# Nanobody design against an 8-oxo-dGTP diphosphatase

Target, 8-oxo-dGTP diphosphatase from Chloroflexota (possibly a single domain): MKYIVNVEGAIVRGDQYLMIIRGQGEAHAGGALSFVGGKVETIENATDVLEETLRREIMEEVGIHVSEMSYVQSSHFIAGDDRVVDIVFLCRCEAGEPRIADLQEVESILWLTAAEVQEHSLCPSWTLAAMQRVEAPRHRLKW

Starting nanobody, numbered sequentially rather than by an antibody scheme: QVQLQESGGGLVQAGGSLRLSCAASGNTFGIQVMGWYRQAPGKEREFVAAINWDGLTKYADSVKGRFTISRDNAKNTVYLQMNSLKPEDTAVYYCASGGGRYWGQGTQVTVSS

The two are predicted to dock like this:
């Protein structure tokens, strides 16, 4: 039995989160509003593999650095034939302006408040649930 | 609702050039990436080039240095300048929005030897 381990970053600047709309051909969440993230790949002698994966995916997808990462939640779901463990971090955006850097996998990027995410027509239930879980830590952290 | 319309395809001799256009119409708000894909007979559709709203580009290795993608944001139009064409460039060329949400009908490009 094999699991896909996925990591996502709720990247915050002020009261807004950096969200993406994923490409239609993505195996998981194609066409949906999501956080930036990706799956853990095999890396020999890796430590902090979740954080390293997330930093790499953020740079590859939207071209920015994040300064701090705080664990929020993990969840499990089945996507087709795949078993997935998804891990969400709250991430502080450093200075700089994000851009679509992965022109094939990312359709668009948006800065949205939590309310705007929850009201967005492309927001799936799992993004909605994660957004509800990141708001309290964001308020407690003076980022 | 977005509609994509390609133009500029045709027959050209090897070593020649051709310029494709793709005009986007309808509710184009929020379309940040536009690109080109192609499909040769008996092959799967493949990526050719893409351009971000801010001008960042990406090319397939097979076309780097020969093809140039550009866009005119005021006209919602993306262009593909194809130089030094080879018979293996023969395909139907499709315009697509980023992520593949919207596709054009395709335009045939035929490169004869």
């Amino acid at each position: 039995m094999k699991y896909i381990v996925n990591v996502e970053g709720a990247i915050v600047r002020g009261d807004q989160y950096l969200m993406i709309i994923r490409g239609q051909g993505e195996a998981h969440a194609g066409g949906a509003l999501s956080f930036v993230g990706g799956k853990v790949e095999t890396i020999e002698n890796a430590t902090d593999v979740l954080e390293e994966t997330l930093r790499r995916e953020i740079m590859e997808e939207v071209g920015i650095h994040v300064s701090e990462m705080s664990y929020v939640q993990s969840s499990h779901f089945i996507a087709g034939d795949d078993r997935v463990v998804d891990i969400v971090f709250l991430c502080r955006c450093e200075a700089g302006e994000p851009r679509i850097a992965d022109l094939q996998e990312v359709e668009s990027i948006l800065w949205l408040t939590a309310a705007e995410v929850q009201e967005h027509s492309l927001c799936p239930s799992w993004t909605l649930a994660a957004m509800q879980r990141v708001e309290a830590p964001r308020h407690r952290l003076k980022w | 609702q977005v509609q994509l319309q390609e133009s500029g395809g045709g027959l050209v001799q090897a070593g020649g050039s051709l310029r494709l256009s793709c005009a986007a119409s309808g509710n184009t708000f929020g379309i940040q990436v536009m690109g080109w894909y192609r499909q040769a007979p008996g092959k799967e559709r493949e990526f050719v080039a893409a351009i971000n709203w801010d001008g960042l580009t990406k090319y397939a290795d097979s076309v780097k240095g020969r093809f140039t993608i550009s866009r005119d944001n005021a006209k919602n139009t993306v262009y593909l300048q194809m130089n030094s064409l080879k018979p293996e460039d023969t395909a139907v060329y499709y315009c697509a929005s980023g992520g593949g949400r919207y596709w054009g009908q395709g335009t045939q490009v035929t490169v004869s030897s």

Every structure and binding outcome here comes from computation, not experiment.

## Round 1

The variant with Asn52 to Trp and Leu56 to Tyr is predicted to lose much of the starting design's affinity. Before these CDR2 edits, Asn52 hydrogen-bonds to the backbone of target Ile100 and packs against target Leu103, while Leu56 rests on target Arg99. The variant has no reliable pose, perhaps because two aromatic rings crowd this patch.

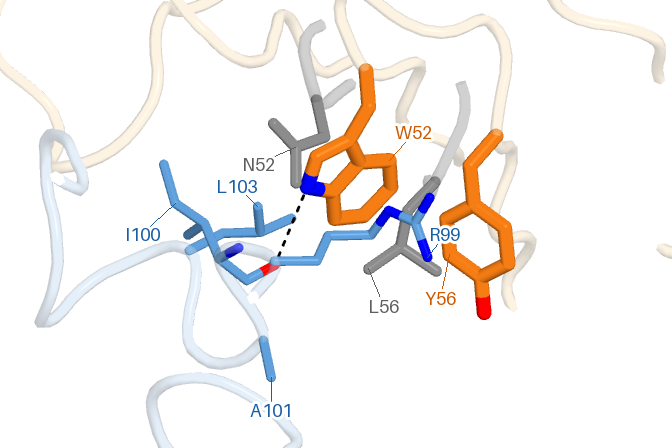
Asn52 to Trp and Leu56 to Tyr near target Arg99, Ile100 and Leu103, with old side chains gray, new ones orange and target residues blue. These views use one predicted model apiece and draw its polar contacts as dashes; a bond that most other predictions lack is treated as absent in the text.

## Round 2

If Gly30 to Ile, Leu56 to Arg and Gly99 to Ser are made, predicted binding is better. In CDR3, Ser99 trades glycine's backbone bond with target Gln24 for backbone and side-chain hydrogen bonds to target Glu107, whose carboxylate suits a hydroxyl donor. Binder Ile31 and Val33 also gain contact with Glu107. In CDR1, position 30 goes from grazing target Ser108 to bonding with it through the backbone.

Arg56 still packs on target Arg99, despite their like charges, and takes over from Asn52 in bonding to the target's Ile100 backbone. Binder Arg101 loses contact with target Gln24 and Gly31. No single edit can be credited, and all three carry forward.

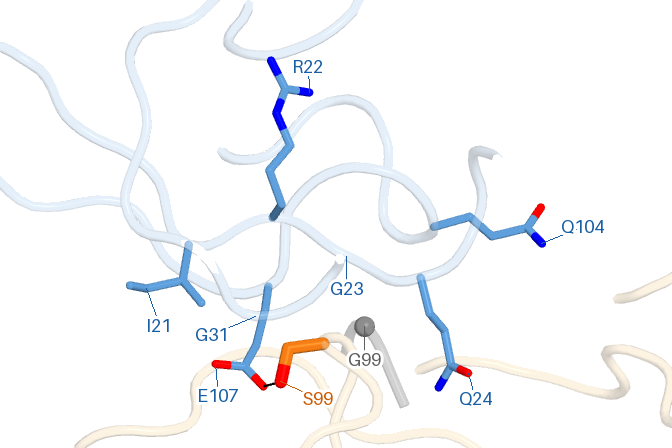
Gly99 to Ser near target Gln24 and Glu107.

## Round 3

For Asn52 to Leu, Arg56 to Leu and Ser99 to Gly, the affinity forecast is a steep decline from the best design so far. No dependable pose emerges. The edits remove the side chains that bond to target Ile100 and Glu107 and alter the one touching target Leu103, so the cause could be shared.

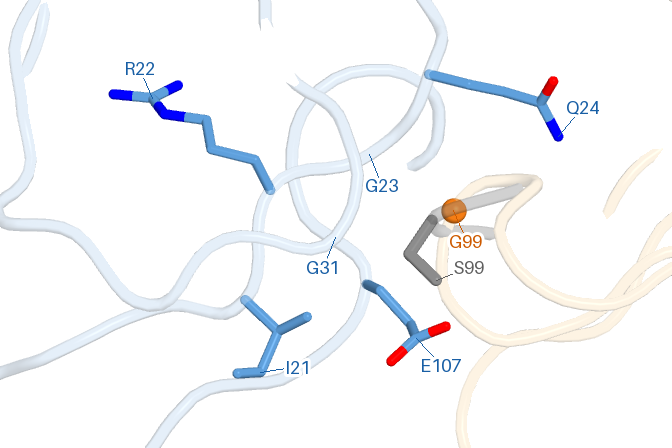
Ser99 to Gly, overlaid on the earlier pose, near target Gln24 and Glu107.

## Round 4

Under Ile30 to Gly, Asn52 to Leu and Ser99 to Gly, modelled binding is far worse, with no settled pose. Glycine could in principle keep position 30's backbone bond to target Ser108, but it cannot replace the serine hydroxyl at target Glu107. Keeping Arg56 is not enough here.

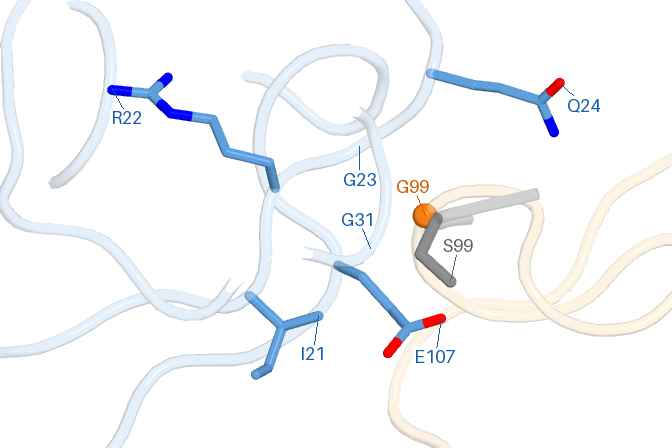
Ser99 to Gly on the earlier pose, beside target Gly23, Gln24 and Glu107.

## Round 5

Asn52 to Leu with Ser99 to Gly points to a large predicted affinity loss. The placement remains uncertain even with Ile30 and Arg56 retained. Leucine might seem a natural neighbor for target Leu103, but it does not make up for whatever this pair of edits disrupts.

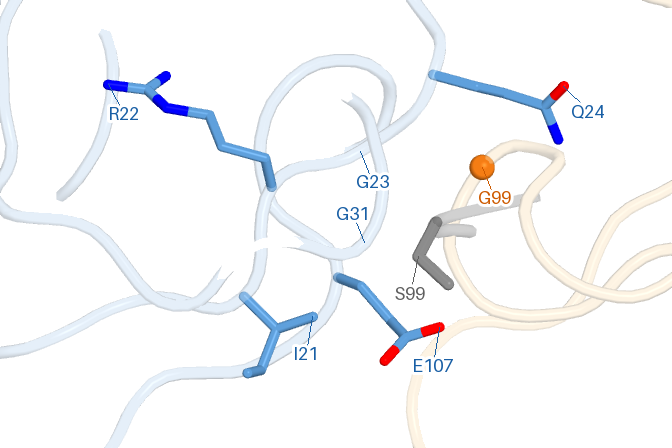
Ser99 to Gly superimposed on the earlier pose, near target Arg22, Gln24 and Glu107.

## Round 6

Following Arg56 to Leu and Ser99 to Gly, the binder is expected to hold the target less tightly. Much of the starting arrangement returns: Leu56 only packs on target Arg99, Gly99 bonds with target Gln24, and Asn52 regains its bond to target Ile100. Binder Arg101 recovers some contacts, but Ile31, Val33 and position 99 all lose target Glu107.

Ile30 alone therefore does not reproduce round 2's gain. Round 3 differs only by Leu52 and fares far worse, suggesting that Asn52 matters when Arg56 is absent.

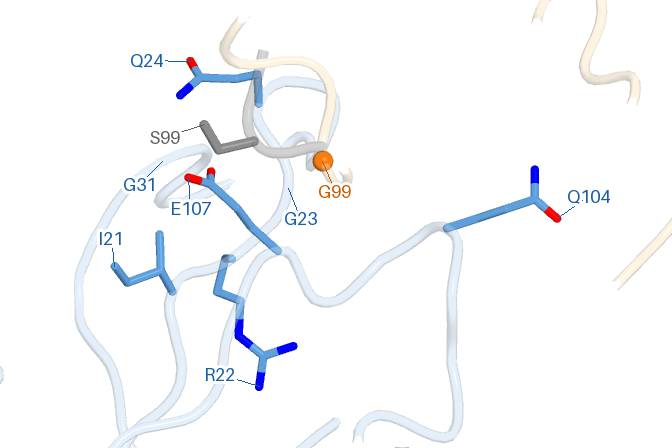
Ser99 to Gly near target Gln24, Gln104 and Glu107.

## Round 7

The variant with Ile30 to Gly and Ser99 to Gly is predicted to lose a great deal of affinity, and its pose is unresolved. It amounts to the starting design plus Arg56, so arginine alone does not explain round 2 either. By inference, the Ser99 bonds to target Glu107 are an important part of that combination.

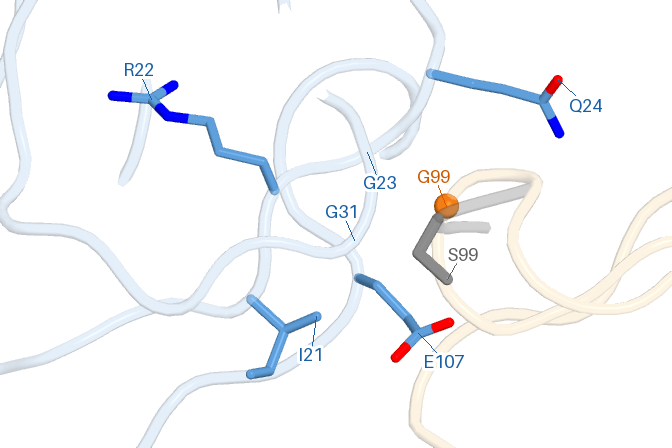
Ser99 to Gly placed on the earlier pose, near target Ile21, Gln24 and Glu107.

## Round 8

If Gln32 to Asn, Gly98 to Leu and Gly100 to Arg are made, computed binding is much poorer. In the best design so far, Gln32 packs on target Ile100 and Ser108 and reaches the backbone of target Ile109, which the shorter asparagine may miss. Gly98 bonds backbone to backbone with target Gln24, and Gly100 only brushes it. Filling both glycine positions could distort CDR3, though no trustworthy pose is available to check.

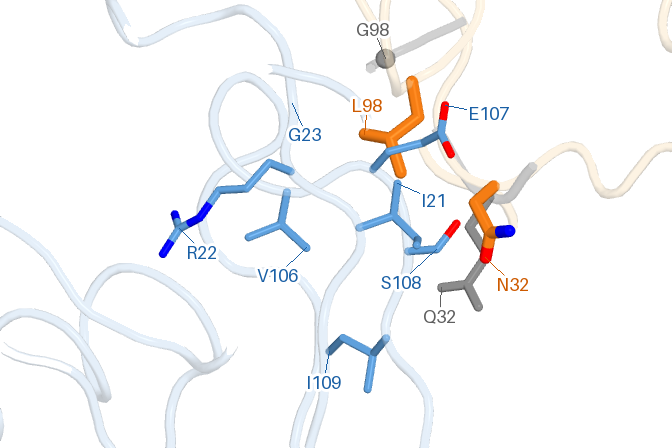
Gln32 to Asn and Gly98 to Leu, overlaid on the earlier pose, near target Ile21, Glu107, Ser108 and Ile109.

## Round 9

For Ala50 to Ile, Gly98 to Thr and Ser99 to Lys, the forecast is a sharp drop in affinity. Lysine could pair with target Glu107, yet the model finds no convincing placement. The short serine may fit better, or branched side chains may crowd the spots where Ala50 meets target Leu103 and Gly98 meets target Gln24.

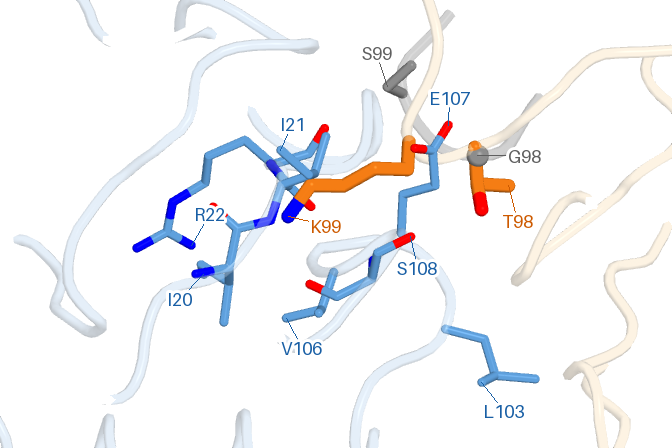
Ser99 to Lys and Gly98 to Thr on the earlier pose, near target Ile21, Arg22 and Glu107.

## Round 10

Under Gln32 to Tyr, Asn52 to Ile and Arg56 to Trp, predicted binding is far worse and no clear pose forms. The edits replace flexible polar groups with more hydrophobic bulk around target Ile100 and Leu103. They probably forfeit the bonds from Gln32 and Arg56 to the target backbone at Ile109 and Ile100.

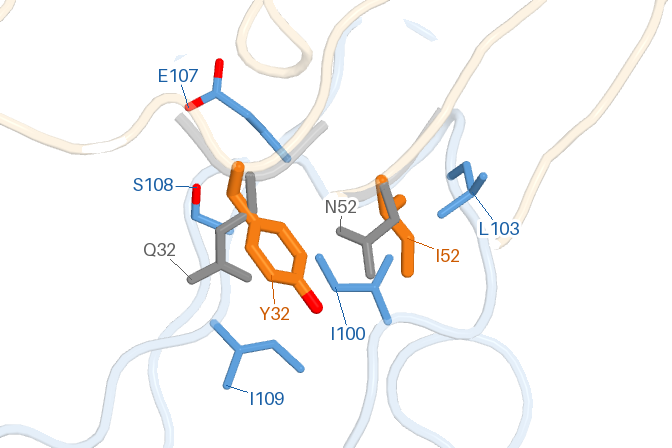
Gln32 to Tyr and Asn52 to Ile, superimposed on the earlier pose, near target Ile100, Leu103 and Ile109.

## Round 11

Asn52 to Leu with Trp53 to Ser signals a predicted affinity loss. Position 52 shifts its packing from target Leu103 to target Ile100, while neither residue at 53 makes steady contact. Leucine can thus be accommodated with Arg56 and Ser99 present, and the contacts do not clearly explain the decline.

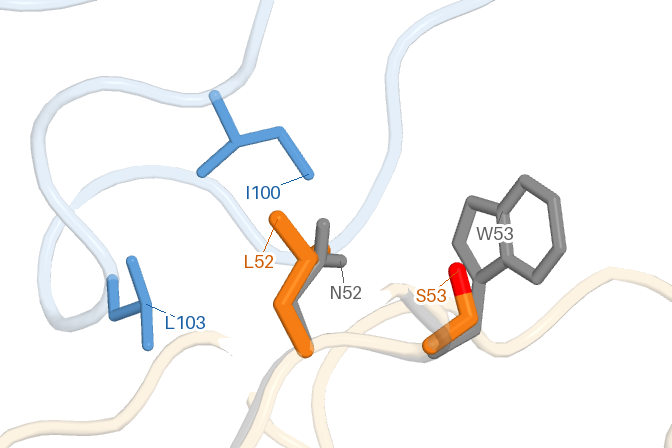
Asn52 to Leu and Trp53 to Ser near target Ile100 and Leu103.

## Round 12

Following Ala50 to Trp and Gly98 to Thr, the binder is expected to bind far less tightly, and it has no credible pose. Ser99 is intact this time, so enlarging these two small residues is sufficient. The indole may not fit against target Leu103, or threonine may hinder the backbone's approach to target Gln24.

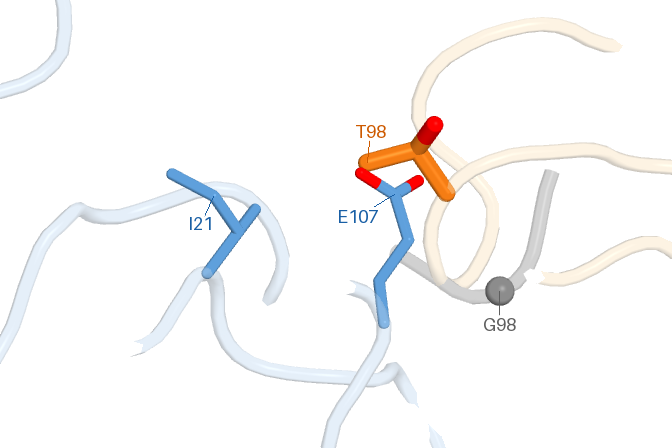
Gly98 to Thr, overlaid on the earlier pose, near target Ile21 and Glu107.

## Round 13

The variant with Arg56 to Gln, Gly98 to Gln and Ser99 to Arg is predicted to lose affinity heavily. Removing the like-charge pairing with target Arg99 and offering target Glu107 a positive partner looks attractive, but yields no reliable complex. Longer CDR3 side chains may disturb the close hydrogen bonds to target Gln24 and Glu107.

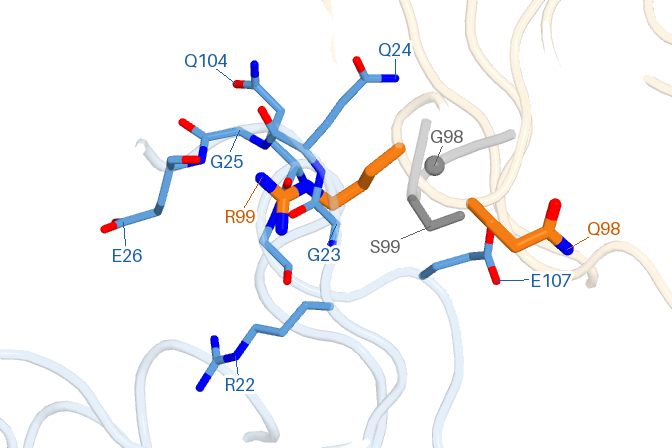
Ser99 to Arg and Gly98 to Gln on the earlier pose, near target Gln24, Glu105 and Glu107.

## Round 14

If Arg56 to Gln and Ser99 to Thr are made, modelled binding is much poorer, with the pose left in doubt. Threonine keeps a hydroxyl, but its extra methyl may spoil the fit at target Glu107. Glutamine may also fall short of the target Ile100 backbone, and the two effects cannot be separated.

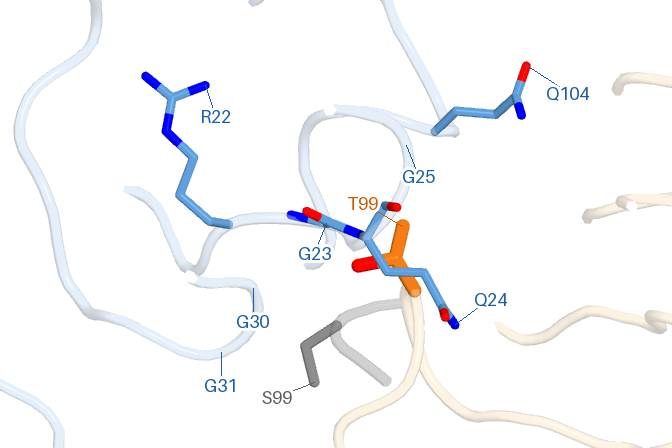
Ser99 to Thr superimposed on the earlier pose, near target Gly23, Gln24 and Gln104.

## Round 15

For Ile31 to His and Gly98 to Ile, the affinity forecast is a large decline, without a dependable pose. Histidine replaces a side chain that packs on target Glu107, and isoleucine adds bulk where the backbone bonds to target Gln24. Leu, Thr, Gln and Ile at position 98 have all fared badly, always alongside other edits, which suggests a need for glycine without proving it.

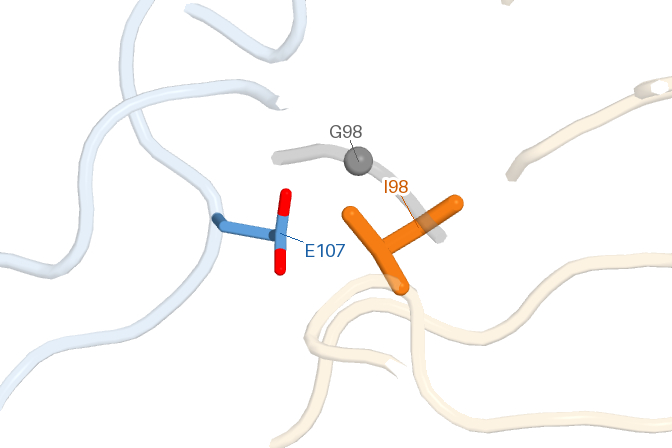
Gly98 to Ile near target Glu107.

## Round 16

Under Phe29 to Asp and Ile30 to Gly, predicted binding is better, and both edits carry forward. Gly30 keeps the backbone bond to target Ser108, so that bond needs no isoleucine. Position 29 has no steady target contact before or after, while binder Lys58 gains a salt bridge with target Asp102. A small shift in seating might be responsible, but the local contacts do not explain the gain.

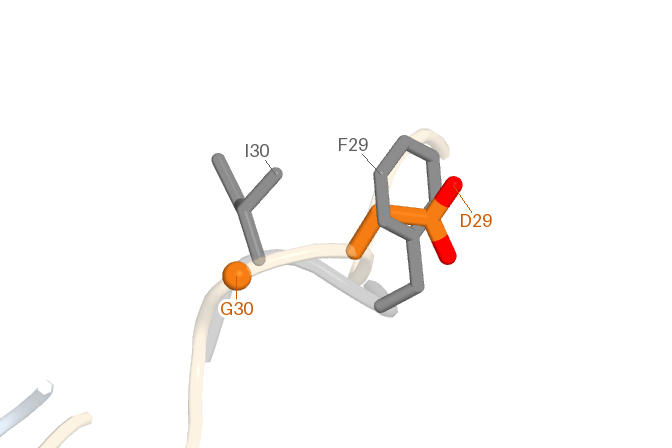
Ile30 to Gly and Phe29 to Asp, with no target residue close enough to draw.

## Round 17

Asn52 to Leu, Arg56 to Leu and Ser99 to Gly together point to a large predicted affinity loss against the updated design. As in round 3, no firm pose results. Asn52 only grazes target Ile100 and Leu103 beforehand, so the lost bonds from Arg56 to target Ile100 and from Ser99 to target Glu107 are plausible contributors.

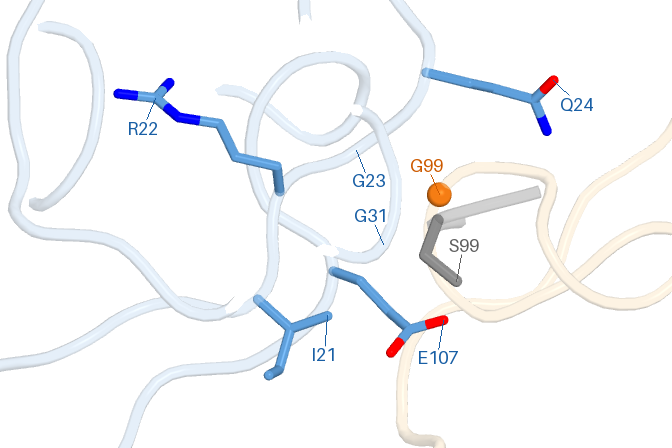
Ser99 to Gly, overlaid on the earlier pose, near target Gln24, Gly31 and Glu107.

## Final design

The best design comes from round 16 and differs from the start by Phe29 to Asp, Leu56 to Arg and Gly99 to Ser. It has a confidently modelled interface and far better predicted binding than the start.

Final sequence: QVQLQESGGGLVQAGGSLRLSCAASGNTDGIQVMGWYRQAPGKEREFVAAINWDGRTKYADSVKGRFTISRDNAKNTVYLQMNSLKPEDTAVYYCASGSGRYWGQGTQVTVSS

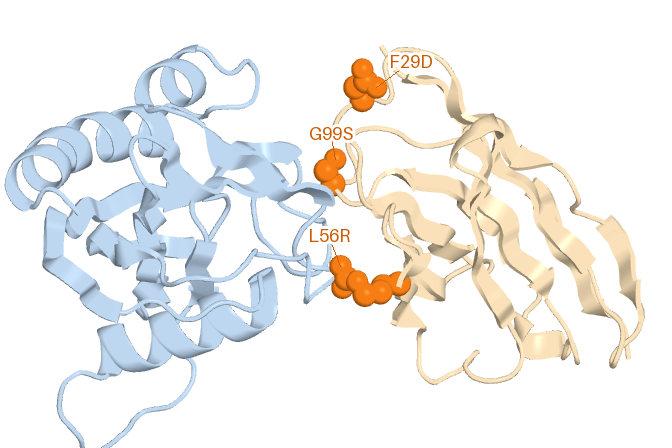
The whole final complex, with the target pale blue, the binder pale orange and side chains that differ from the start as orange spheres.

## What this target wants

The predictions favor a close polar network around target Glu107. Binder Ser97 and Ser99 supply small hydroxyl side chains, Arg101 a salt bridge, Val33 and Gly98 backbone bonds, and Ile31 packing. Target Gln24 is held by the Ser97 and Gly98 backbones and by framework Tyr37 and Trp103.

Along the target's Arg99 to Gln104 loop, the models favor long polar side chains paired with compact hydrophobic ones. Binder Arg56 reaches the Ile100 backbone despite the nearby positive charge, and Lys58 engages Asp102 and Gln104. Binder Val33 and Ala50 pack on Leu103, and Phe47 on Gln104. Binder Gln32 bonds to the target's Ser108 and Ile109 strand, while Gly30 does well alongside Asp29.

The predictions disfavor added bulk at binder positions 50 and 98, hydrophobic replacements for Asn52 or Arg56, and any tested substitute for Gln32 or Ser99. Because every round combines edits, these preferences are firmer as a set than at any one position.